User: The target is a bacterial STAS/SEC14 domain-containing protein.

Target sequence: MEWEIKIIEGNRYLEVTTAGVADKDRSLQMAKAIKDTMRQNRITRALIDHRGLSGVSGEIVDIYNRPKLLRFIGLILRIRIAEVVKAEHTDHFKFFETVCFNQGIQLSVFRKKDDAITWLLG

Starting minibinder: NKLSEEEKKEIKSFSKELQKMIEKIVEKAEEADDDDEDKIIDIMYDIIEVIILMPMLLIMILENQ

Computed backbone of the complex, before any changes:
């Protein structure tokens, strides 16, 4: 798995494009790189284009049973993550979208990059 | 289809790493004063890291259609 990170200066969001086969070690490296780049530039919005990814998970893990993470709703509302995915991944990402919604986290899943940008900046 | 033992192991290991990250966020949040802006911002970016990782766990099993 590989990724490219780009800072979109005018609208202050991070654009990430991923490609290849998802795995644990590369996913951990990617998430840290994105988070570090966002922190260094004081950016809280990201568009992550996963249309180049291969591999689709079938198994759901007990992560959702931890709903007490945060009382800091004002900071959570600053976070916006838009994910662009292919048709075959939509069900998996939409499930995650619902988990985020139930936690007050602004994450939305899109098929088209333009729709994701519109939502991210709206 | 059925997952190999290696695939099951990797998913379980990844889930365990995510649980550790979430537990660390909860600990920081319990220790943070509402006025500690630097710690609160640090927690926010830790949350962002988890949000980016969770769907990767959902993607990791390659299923040829």
């Amino acid at each position: 798995m590989e990724w490219e990170i780009k800072i979109i200066e005018g609208n202050r969001y991070l654009e990430v494009t991923t490609a290849g086969v998802a795995d644990k070690d590369r996913s951990l490296q990617m998430a840290k790189a994105i988070k570090d780049t966002m922190r260094q530039n004081r950016i809280t919005r990201a568009l992550i284009d996963h249309r180049g990814l291969s591999g689709v998970s079938g198994e759901i893990v007990d992560i959702y049973n931890r709903p007490k993470l945060l009382r800091f709703i004002g900071l959570i509302l600053r976070i916006r993550i838009a994910e662009v995915v292919k048709a075959e991944h939509t069900d998996h990402f939409k499930f995650f979208e619902t988990v985020c919604f139930n936690q007050g986290i602004q994450l939305s899943v899109f098929r088209k990059k333009d729709d994701a940008i519109t939502w991210l900046l709206g | 289809n059925k997952l190999s033992e290696e695939e099951k192991k990797e998913i379980k290991s990844f889930s365990k790493e995510l649980q550790k990250m979430i537990e660390k966020i909860v600990e920081k949040a319990e220790e943070a004063d509402d006025d500690d802006e630097d710690k609160i911002i640090d927690i926010m970016y830790d949350i962002i890291e988890v949000i980016i990782l969770m769907p990767m766990l959902l993607i990791m099993i390659l299923e040829n259609q």

Expert: All structures and outcomes here are computed predictions, and none is confirmed by experiment.

User: What does E49F/I59S do to the binder?

Expert: Binder E49 touches target A31 and forms a salt bridge with K35, while I59 rests on target L53 and F93. The pair comes out level in the prediction, so the parent sequence stays. F49 lies along target A31, K32 and K35, and S59 makes only glancing contacts. New salt bridges elsewhere may offset the lost one.

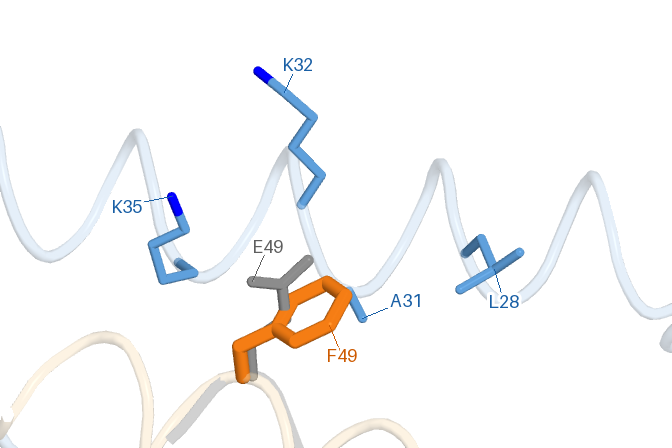
E49F, with the old side chain gray, the new one orange and target residues, including A31, K32 and K35, blue. Each close-up shows one of several predicted models, with close polar atoms joined by dashes; the text counts only contacts that most of the models share.

User: And M54V/L58H?

Expert: M54 sits against target F96, and L58 grazes target H92 and F96. The prediction hardly moves, and neither substitution is kept. V54 reaches target I63, Y64 and F96, and H58 meets target I60, without evident benefit.

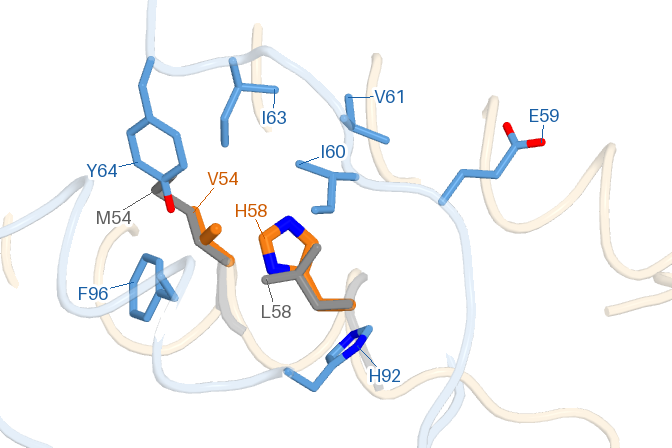
M54V/L58H near target I60, I63, Y64 and F96.

User: What about I22L/I40K?

Expert: I22, in the first helix, skims target R66; I40, in the second, leans on target L75. This step ties with the parent sequence, which stands. L22 settles against R66 while K40 largely leaves L75, so the changes may cancel.

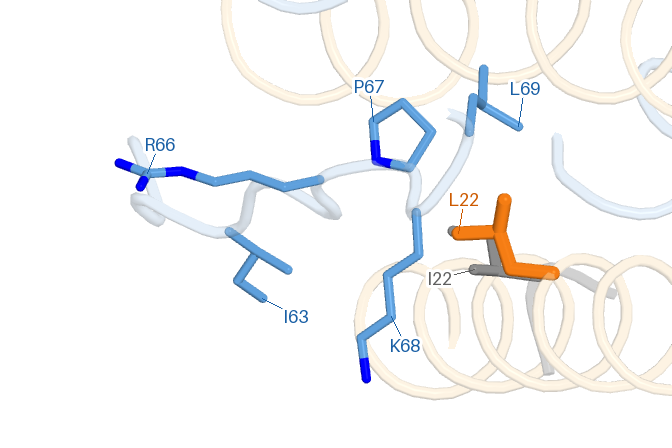
I22L near target R66, P67 and L69.

User: How does I22K/I41V fare?

Expert: Both isoleucines are peripheral, brushing target R66 and R39 respectively. The result is level again, and nothing carries forward. K22 just reaches target Y64 and V41 has no lasting contact, suggesting little is at stake here.

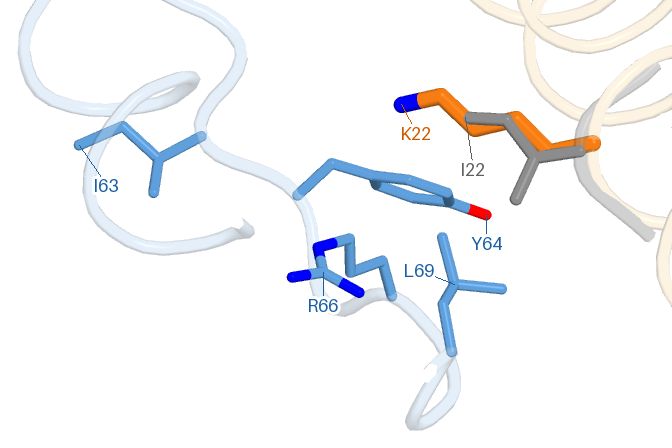
I22K beside target Y64 and R66.

User: What happens with I47S/L53R?

Expert: I47 grazes target I79, and binder L53 covers target S27, L28 and A31. The design comes out far behind in the prediction and is dropped. S47 has no steady partner, and R53 retains only L28. A long, charged side chain may fit this patch poorly, or serine may weaken the helix and its hydrophobic face.

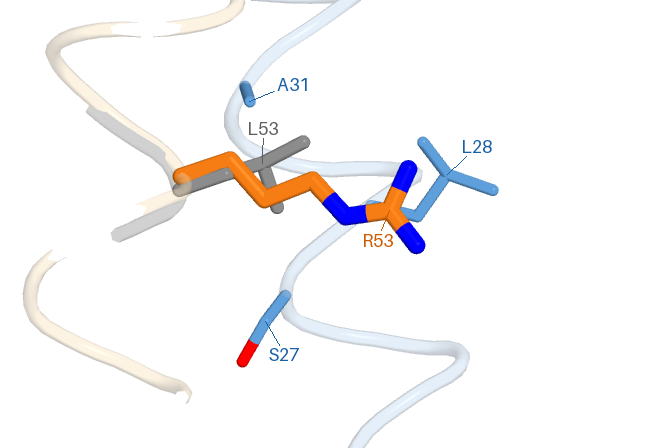
L53R against target S27, L28 and A31.

User: And I43G/M60G?

Expert: Binder I43 has no stable target contact, whereas M60 lies on target A22, D23 and K24. This falls far behind the parent sequence and is discarded. Neither glycine engages the target, and the binder shifts position. Glycine's flexibility probably destabilizes the second helix, and the lost methionine packing may add to the cost.

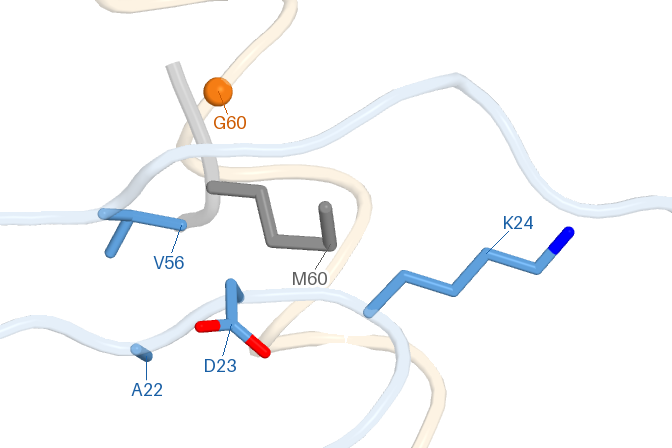
M60G beside target A22, D23 and K24.

User: What does M56Y/I61Y change?

Expert: M56 nestles among target M1, S27, M30, H50 and L53; I61 skims target G58 and E59. The prediction is about even, leaving the parent sequence in place. Y56 occupies much the same site and hydrogen-bonds to H50, while Y61 finds no partner. The ring apparently fits, but binder M60 loses target A22 and D23, perhaps offsetting any gain.

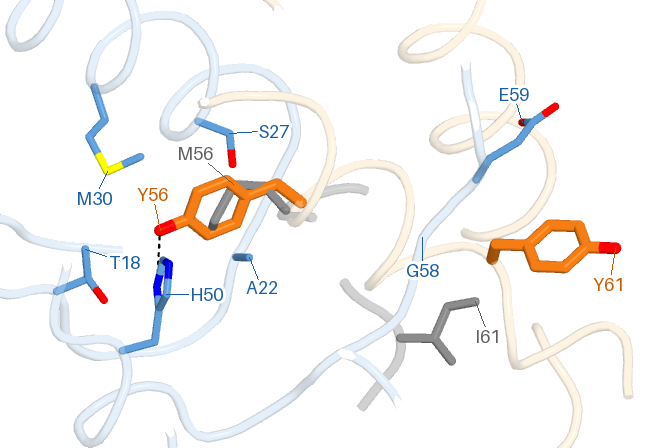
M56Y/I61Y with target S27, M30, H50 and E59.

User: How about I43P/I51V?

Expert: Binder I43 does not engage the target, while I51 presses on target I79 and I105. The pair lands far behind in the prediction and is set aside. V51 keeps only I105, P43 gains no contact, and the binder moves. Proline likely disrupts the helix, echoing the glycine result, though the smaller valine may contribute.

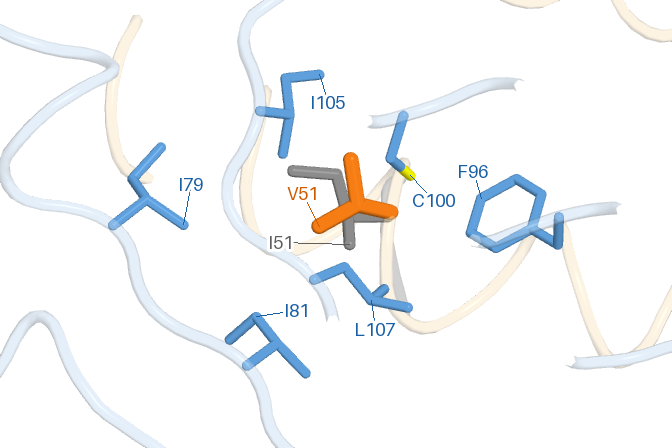
I51V near target I79, I81 and I105.

User: And M54F/L58F?

Expert: M54 contacts target F96, which L58 only brushes, along with H92. This step finishes level and is not adopted. Both rings reach F96, with F54 adding target I63 and F58 adding target I60 and F95. The contacts do not explain why that extra packing brings nothing.

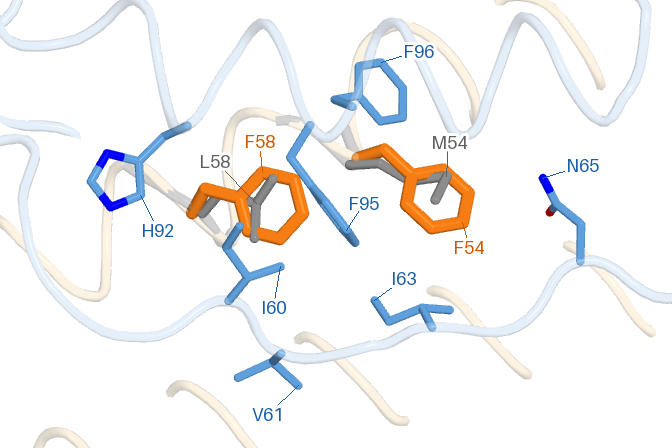
M54F/L58F with target I60, I63, F95 and F96.

User: What comes of I51L/I59F?

Expert: I51 lies against target I79 and I105, and I59 against target L53 and F93. The design comes out ahead in the prediction and becomes the parent sequence. L51 trades I79 for target I81, while F59 keeps its neighbors and adds target S54 and H89. The ring may fill its site more fully, though leucine's different shape could also help.

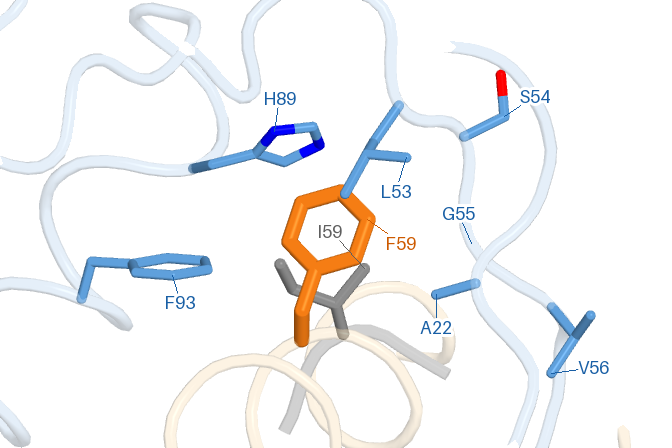
I59F among target L53, S54, H89 and F93.

User: What about V26E/L58D?

Expert: In the new parent sequence, V26 touches target K68 and L58 touches target F96. This pair moves ahead, and both substitutions carry forward. E26 has no steady contact, D58 lightly meets target R66 and F96, and binder I47 now rests on target I79. Acidic residues may complement the basic R66 and K68, but these faint contacts leave the cause uncertain.

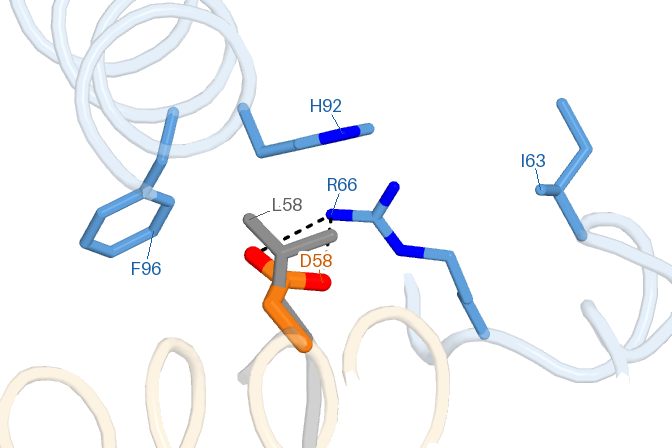
L58D near target R66 and F96.

User: How does E23D/L53A do?

Expert: E23 has no regular partner, and binder L53 still covers target S27, L28 and A31. The prediction shows no real change, so the parent sequence holds. D23 stays free, and A53 only grazes A31. Leucine thus seems dispensable, suggesting that I47S/L53R suffers from the arginine or from the change at 47.

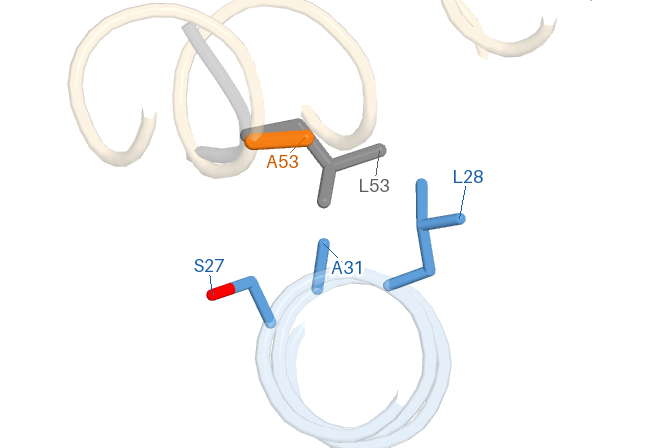
L53A facing target S27, L28 and A31.

User: And K2N/F59I?

Expert: K2, in the opening loop, brushes target E59; F59 sits among target H50, L53, H89 and F93. This step comes out behind and is dropped. N2 makes no lasting contact, and I59 reaches only target H92 and F93. That supports a role for the ring, although K2N is not separated from it.

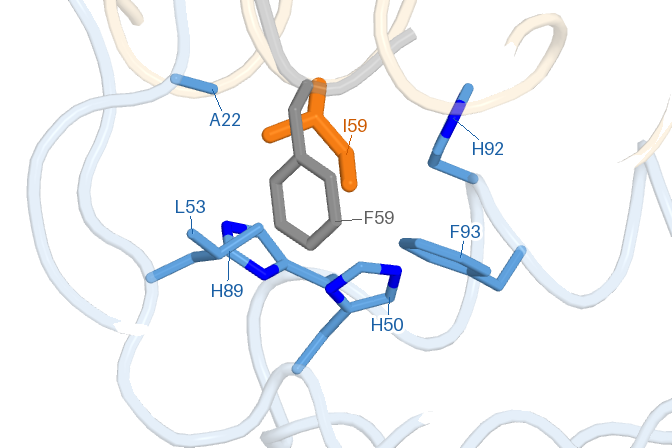
F59I among target H50, L53, H89 and F93.

User: What does E26R/I52M do?

Expert: E26 lacks a steady partner, while I52 fits against target A31, I34 and I48. The design draws level with the parent sequence, which is retained. R26 is also unengaged, and M52 adds target I81 to the same neighbors. The site seems to accept either hydrophobic side chain, and charge at 26 appears to matter little.

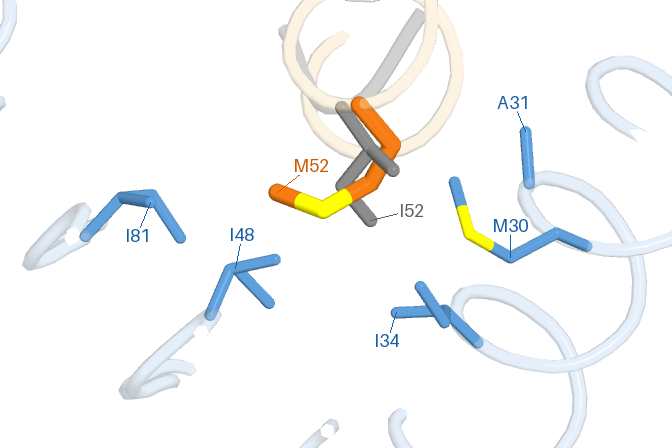
I52M with target A31, I34, I48 and I81.

User: How about I22V/Y45P?

Expert: I22 now touches target P67. Y45 spans target K35, M38 and R39 and hydrogen-bonds to the backbone of target I43. The prediction puts this pair far behind, and it is discarded. V22 keeps P67, but P45 loses M38 and the hydrogen bond. Proline is the likelier cause, since it removes the ring and can also distort the helix.

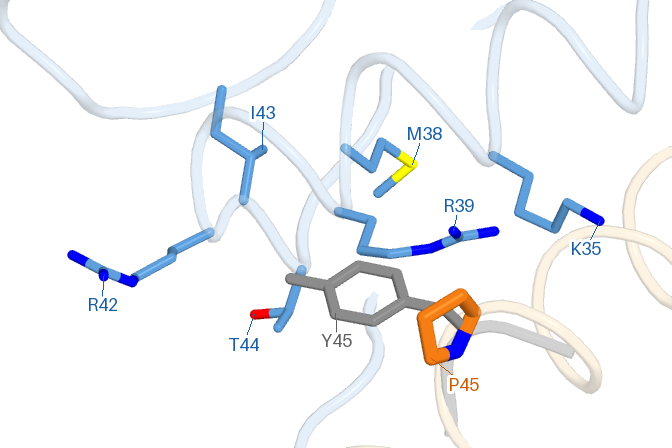
Y45P beside target K35, M38, R39 and I43.

User: And I41E/P55V?

Expert: I41 has no stable contact, and P55, within the second helix, sits on target E83, F93 and F96. The pair comes out ahead in the prediction and is kept. V55 has the same neighbors, and E41 just reaches target R42. Binder E17 and D46 gain salt bridges to target K24 and K35, respectively. Replacing proline may regularize the helix, though E41's charge could also contribute.

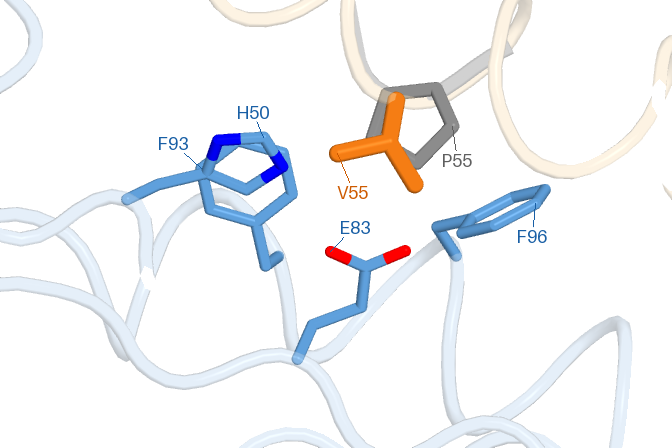
P55V against target E83, F93 and F96.

User: Which design is best overall?

Expert: The one carrying V26E/I41E/I51L/P55V/L58D/I59F, which comes out far ahead of the start, with a confidently predicted interface.

Its sequence: NKLSEEEKKEIKSFSKELQKMIEKIEEKAEEADDDDEDKIEDIMYDIIEVLILMVMLDFMILENQ

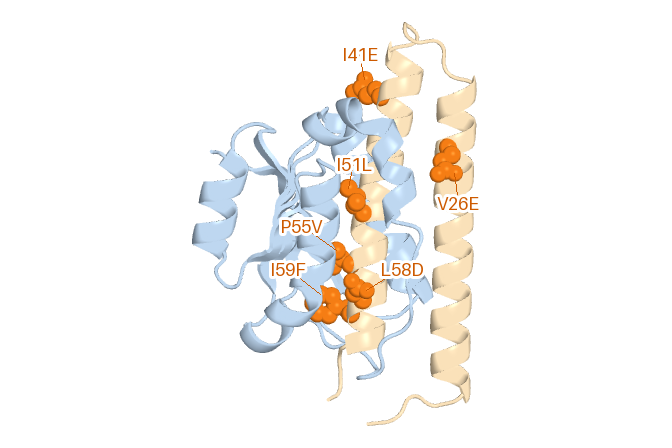
The final complex, with the target pale blue, the binder pale orange and side chains that differ from the start as orange spheres.

User: What does this target want from a binder?

Expert: The predictions favor an unbroken second helix with a broad hydrophobic face. Aliphatic side chains at binder 47, 48, 51 and 52 cover target I34, M38, I79, I81 and I105. Valine at 55 and phenylalanine at 59 suit the aromatic patch around target H89, F93 and F96. Position 56 takes methionine or tyrosine, and Y45 and M60 are worth preserving.

Around that face, the best model pairs acidic binder residues 17, 42, 46, 49 and 58 with target K24, K35, R39 and R66.

The predictions argue against glycine or proline in the second helix, even at positions away from the target, and against combining serine at 47 with arginine at 53. Extra aromatic bulk at 54 and 58 brings no gain. Because the substitutions come in pairs, preferences at single positions remain inferences.